Minibinder variants against a bacterial DUF1795 domain-containing protein

Target sequence: MYQMNEGTLVVPAQWRDESLHVFVLPDETTNLVVNRTPTEPGQTPESVYQKTLEQFSAHLNGYKEVQAWELTLAGAPAQALEYTWRSPEGLMHQVVVMQVRGSLLLTFTITAADALSDAHKAELLAVIATFNAAEPAAAPEGKAGSNA

Starting minibinder, 93 residues: PSEGEREEEERKRRKRIARIATLGQIFHSAYQELQRTAEAEKVSEEKLREFYRFMDGIKRRVEAGWDDDNINTAEYIAELRAEVAAFRRKLRQ

The predicted pose of the binder on its target:
């Protein structure tokens, strides 16, 4: 059963969920985007994270890394990156938290114009930390039901 | 312009900034997804050039969406994702 603010609908299990979730803070200056993209068989989480990080620096104008770190999200390792870049509308400040879950890369991206305050960053990271996975994060091979 | 009009224009600018970030994430996600598929399929150099041209087109569409204050962002994203999915099928052939 797929759940939305307005209610629920039954989506056939074989249909792929390509939803994009966008949440805007009340001041409309900061948002949280949740996105998912497929990985390919045999790709390790570490290789996926590294390639994703390289793409940001390759494609974002004036990209500057602020910091990168590892964290636990829904009981499994995840990768975070904080950075700035120059858009036509000015400085963009973003934090992305990403995690490979099965055959998907799940990303949570915080965006603020100009500057992201420490208070807003902490608040939004706390929201991301409430993520509770429907199934364990796993490599493609037979990890269902494992204990670790 | 009055103080109320200036605040409304700043609110519109903030919405454009959010739109830039949102459509940018769609571009990066599509690029990463298609690049991973192209690598897994070991596509020819010709198909790889088609991929780069396709992504240049997607980038122009994304940037055009930045400038359009009347865009329906959800519809725009759905259209871009449909094009990406169609191109992914071509990469697998």

The site on the DUF1795 protein ran across a sheet that included Asn35, Thr37 and Thr111. It was bordered by a helix carrying Gln55, Phe56 and His59, a nonpolar patch around Trp85 and Pro88, and loops bearing the acidic Glu18, Glu40 and Glu89. The binder laid helix 1 along this surface, with helices 2 and 3 reaching its edges. All structures and outcomes here are predictions from a model, plausible but untested by experiment. Each step was compared with the working design, the best variant up to that point.

Step 1, Gln25Ser/His28Phe, was strongly favored by the calculation and became the working design. Binder Gln25 had rested against target Thr109, whereas serine hydrogen-bonded to target Asn35. Phe28 kept the histidine's contacts with target Phe56, His59 and Leu60 and added Gln55. A nonpolar ring probably suited this largely hydrophobic patch, though the gain cannot be assigned to either mutation alone.

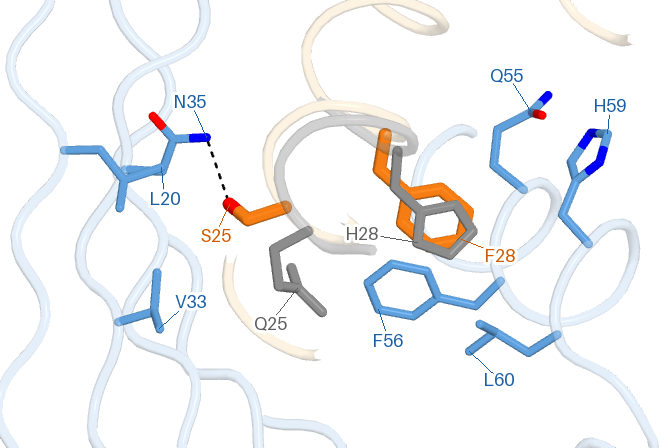
Gln25Ser/His28Phe near target Asn35, Gln55, Phe56, His59 and Leu60, with old side chains gray, new ones orange and target residues blue. In every panel, a dashed line is a polar contact in that particular model; the text follows the consensus of the predictions, so the two can differ.

Step 2, Glu39Asp, was disfavored and dropped. Both acids formed a salt bridge with target Lys51, but elsewhere binder Arg13 lost its bridge to target Glu89, and binder Thr22 left target Leu20. The shorter side chain may have kept its partner only by shifting the helix.

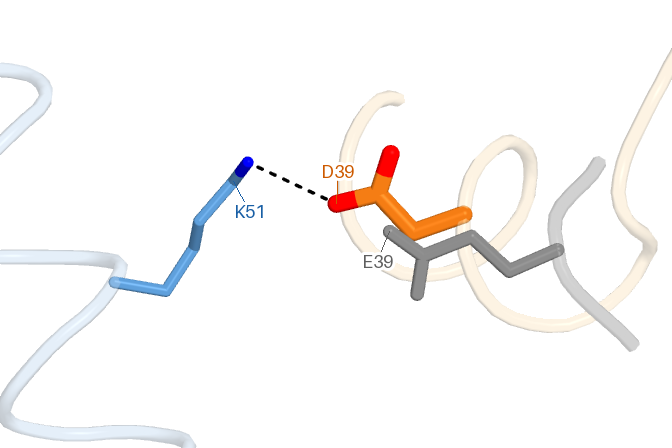
Glu39Asp beside target Lys51.

The calculation disfavored step 3, Ile20His, so isoleucine stayed. It had nestled against target Trp85, Glu89 and Met92, while histidine found no lasting partner. A polar ring was probably a poor match for this mostly nonpolar surface.

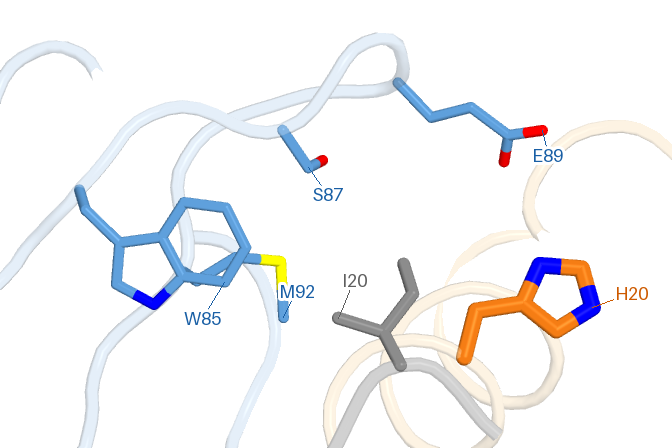
Ile20His with target Trp85, Ser87, Glu89 and Met92.

Step 4, Arg13Glu, was strongly disfavored and discarded. The arginine had formed salt bridges with target Glu89 and Asp114 and a hydrogen bond to the Glu89 backbone. With glutamate, the binder could not be placed reliably, plausibly because an acid now faced other acids.

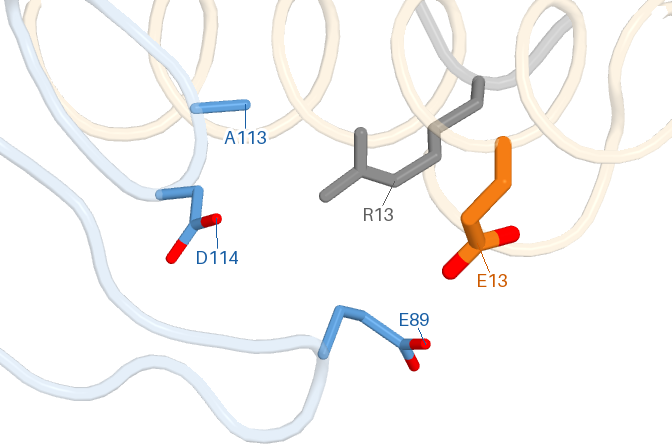
Arg13Glu with target Glu89, Ala113 and Asp114.

In step 5, Phe28Trp/Thr37Asn was heavily disfavored and was not kept. Tryptophan touched the same target residues as phenylalanine, and binder position 37 only grazed target Glu40 before and after. Target His59 lost its contact with binder Phe27 and gained a hydrogen bond from binder Tyr31. The larger ring may have crowded the patch, but the contacts do not explain so large a loss.

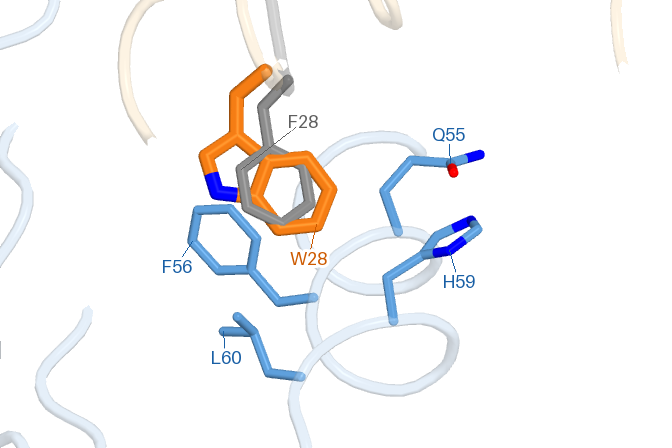
Phe28Trp with target Gln55, Phe56, His59 and Leu60.

Step 6, Ile20Thr/Gln32Arg, was strongly disfavored, leaving the working design unchanged. Binder Ile20 had lain against the target's Trp85 patch and Gln32 had hydrogen-bonded to target Thr52, but the variant gave no trustworthy complex. Lost nonpolar surface at 20, a long charged side chain at 32, or both could have been responsible.

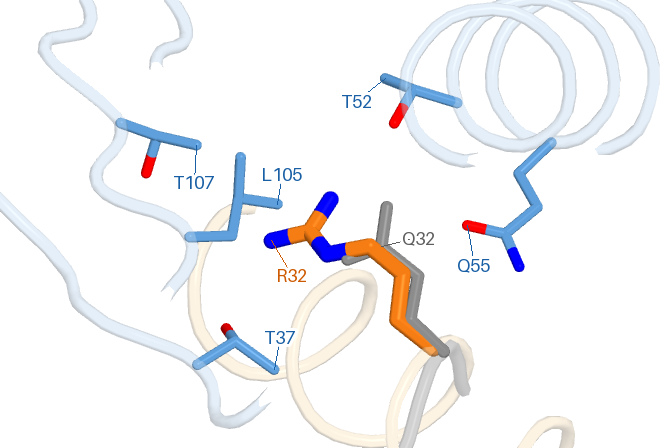
Gln32Arg with target Thr37, Thr52, Gln55 and Leu105.

Step 7, Ala85His, was favored and carried forward. Alanine on binder helix 3 had made no consistent contact, whereas histidine hydrogen-bonded to target Glu18. The longer polar side chain probably helped by spanning the gap to this loop.

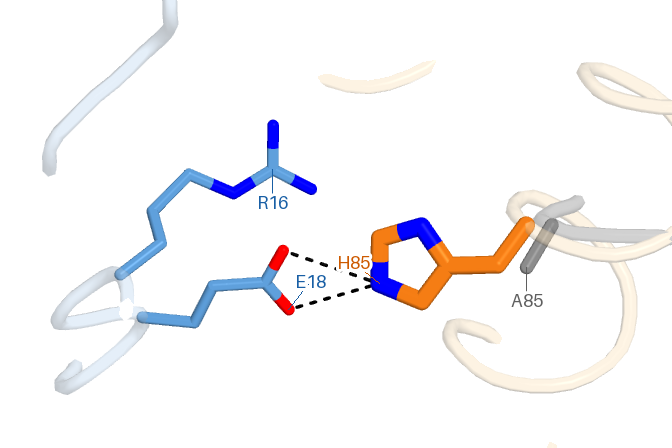
Ala85His near target Arg16 and Glu18.

The calculation strongly disfavored step 8, Phe28Leu/Gln35Glu, and neither mutation was retained. Leucine still met target Phe56, His59 and Leu60 but no longer reached Gln55, to which binder position 35 stayed hydrogen-bonded. Farther away, binder Arg13 and Arg14 lost their salt bridges to target Glu89 and Glu28, respectively. The smaller side chain or the added charge may have changed how the whole helix sat.

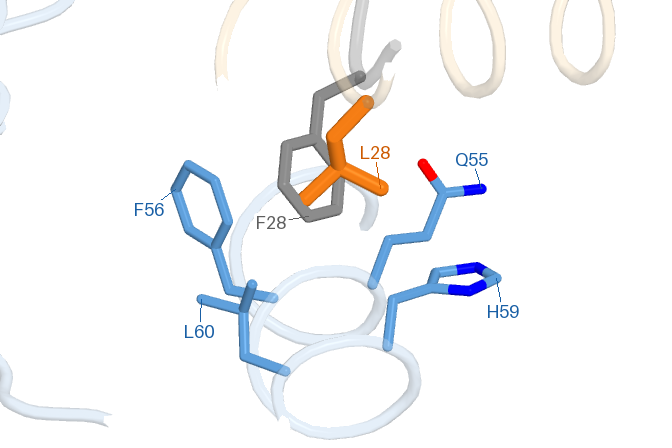
Phe28Leu with target Gln55, Phe56, His59 and Leu60.

Step 9, Arg16Lys, was disfavored and set aside. Lysine preserved the arginine's packing and salt bridge with target Glu89, although binder Ile20 lost touch with that residue. Charge alone seemed insufficient, and arginine's broader tip may have positioned the target loop better.

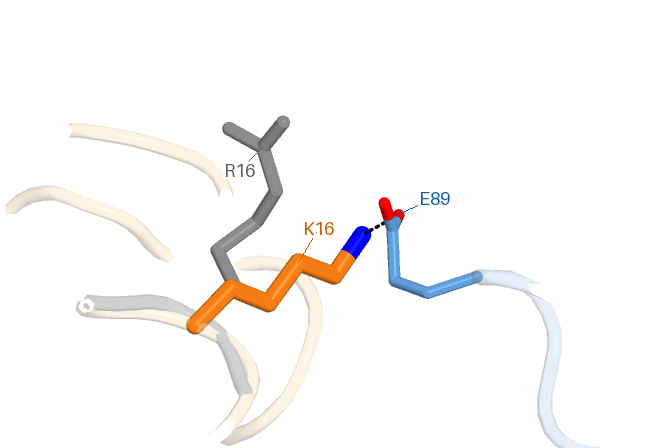
Arg16Lys beside target Glu89.

In step 10, Ala18Val/Asp67Met was favored, and both mutations entered the working design. Binder Ala18 had skimmed target Asn31, and valine extended this light contact to Val22 and Val24. On binder helix 2, Asp67 had sat near the like-charged target Glu89, whereas methionine leaned on target Pro88. Less repulsion and more nonpolar contact are plausible causes, but the mutations were not tested separately.

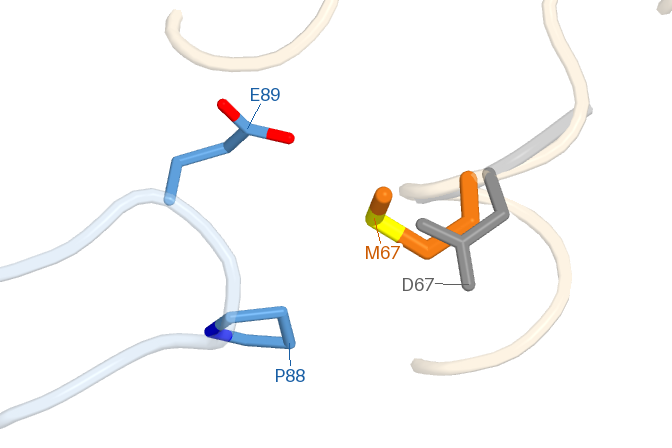
Asp67Met near target Pro88 and Glu89.

Step 11, Phe27Leu/Phe28Ile, was disfavored by a wide margin, and both phenylalanines stayed. Binder position 27 lost its contact with target His59. Position 28 retained only target Phe56, giving up Gln55, His59 and Leu60. The smaller aliphatic side chains apparently could not cover the target helix as the rings had.

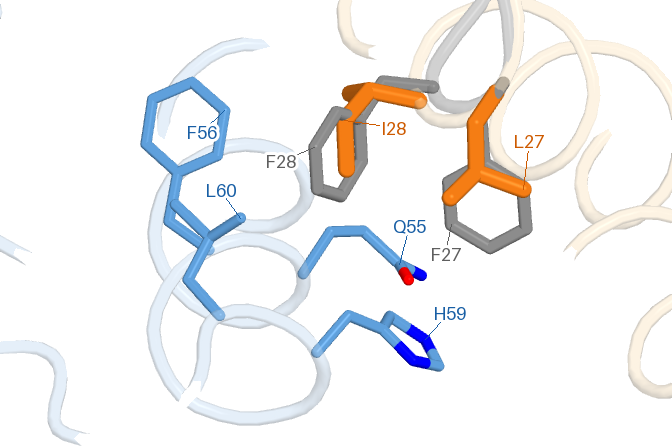
Phe27Leu/Phe28Ile with target Gln55, Phe56, His59 and Leu60.

The calculation favored step 12, Arg36Gly, which was adopted. Arginine had lain along target Pro38, Thr39 and Glu40 and formed a salt bridge with Glu40, while glycine only brushed Glu40 and Gln43. Binder Thr37 gained a hydrogen bond to target Glu40. Binder Gln32 traded its bond to target Thr52 for one to the Val48 backbone and settled against target Thr37. Removing bulk may have let these neighbors fit better, outweighing the lost bridge and glycine's usual cost in a helix.

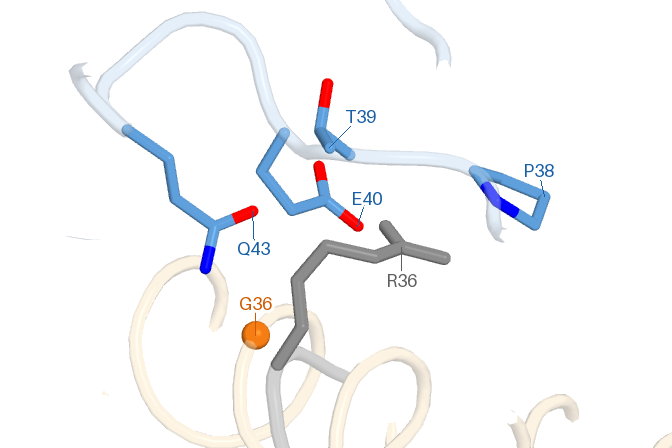
Arg36Gly with target Pro38, Thr39, Glu40 and Gln43.

Step 13, Ala40Ile, was neutral and was not carried forward. Either side chain rested on target Glu40, so the extra nonpolar bulk seemed to find little to bury at this charged loop.

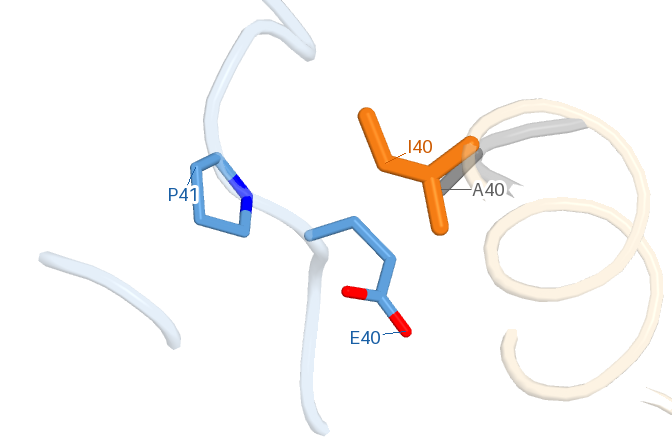
Ala40Ile near target Glu40 and Pro41.

Step 14, Arg81Gln, made no appreciable difference, and arginine remained. It had formed a salt bridge with target Glu18 and a hydrogen bond to that residue's backbone, whereas glutamine scarcely reached it. Those interactions may have been worth little, or a new contact between binder Ile26 and target Leu20 may have compensated.

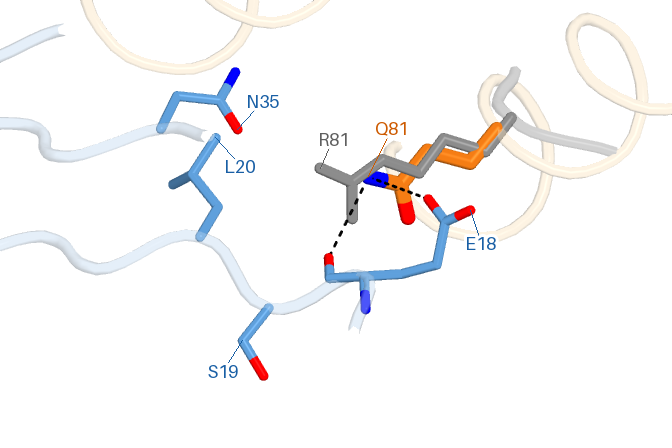
Arg81Gln with target Glu18, Ser19, Leu20 and Asn35.

The calculation was indifferent to step 15, His85Asn, so histidine was kept. Asparagine also hydrogen-bonded to target Glu18, suggesting that the advantage over alanine came from the bond and did not require a ring.

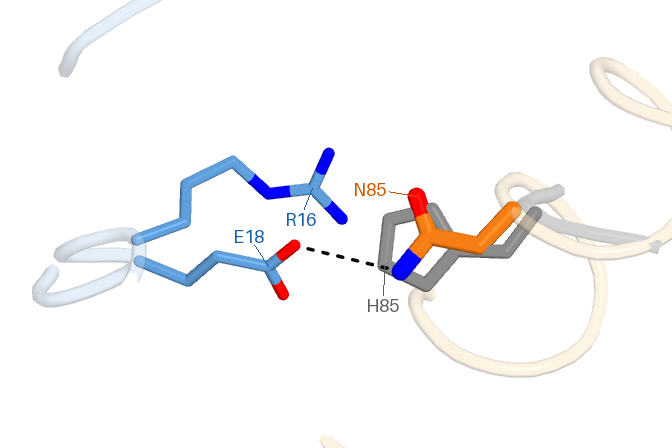
His85Asn near target Arg16 and Glu18.

Step 16, Gln32His/Thr37Val, came out about level and was not adopted. In place of glutamine's bond to the target Val48 backbone, histidine hydrogen-bonded to target Thr52 and Gln55 and also touched Val48, Lys51 and Leu105. Valine replaced the threonine's hydrogen bond to target Glu40 with simple packing. A gain at one position may have offset a loss at the other, or both may have been neutral.

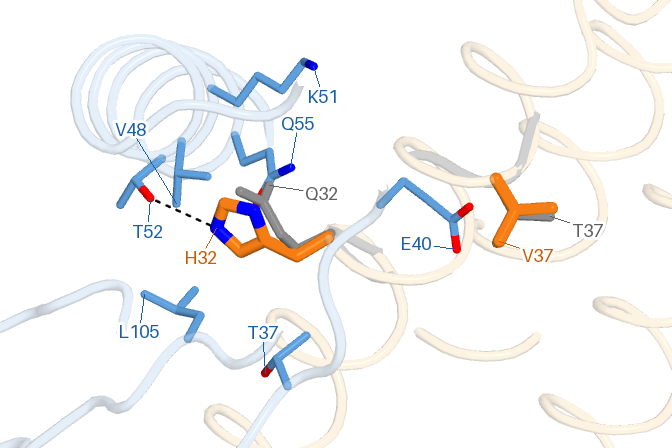
Gln32His/Thr37Val with target Glu40, Val48, Lys51, Thr52, Gln55 and Leu105.

The best design overall was the one from step 12, which carried Ala18Val/Gln25Ser/His28Phe/Arg36Gly/Asp67Met/Ala85His. It was strongly favored over the start, and its interface was predicted with confidence.

Final sequence: PSEGEREEEERKRRKRIVRIATLGSIFFSAYQELQGTAEAEKVSEEKLREFYRFMDGIKRRVEAGWMDDNINTAEYIAELRAEVHAFRRKLRQ

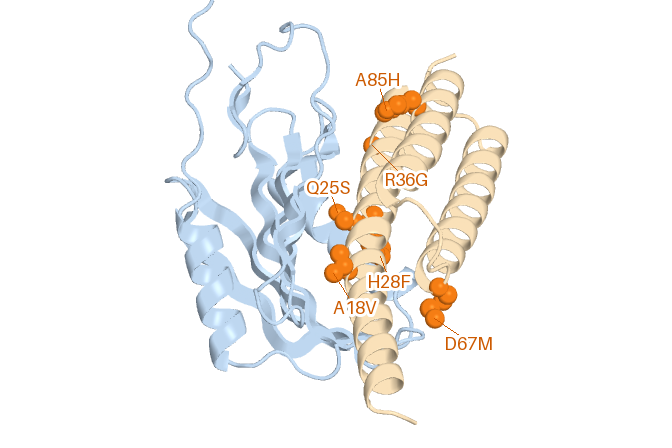
The whole final complex, with the target pale blue, the binder pale orange and side chains that differ from the start as orange spheres.

Taken together, the predictions favored a binder whose helix 1 presented arginines at 13 and 16 to the target's Glu89 loop, isoleucine at 20 to target Trp85, and glutamate at 39 to target Lys51. They also favored serine at 25 beside target Asn35 and phenylalanines at 27 and 28 against the target helix, although these positions were only changed in combination. Around that core, they preferred glycine to arginine at 36, a hydrogen-bond donor at 85 for target Glu18, and valine at 18 together with methionine at 67. Binder positions 40 and 81 tolerated the replacements tried, as did 32 and 37 when changed jointly to histidine and valine.

The predictions argued against an acid at binder position 13, histidine at 20, and shorter side chains of the same charge at 16 and 39. They also strongly disfavored threonine at 20 paired with arginine at 32, and every variant that replaced binder Phe28, whether with a larger ring or an aliphatic side chain.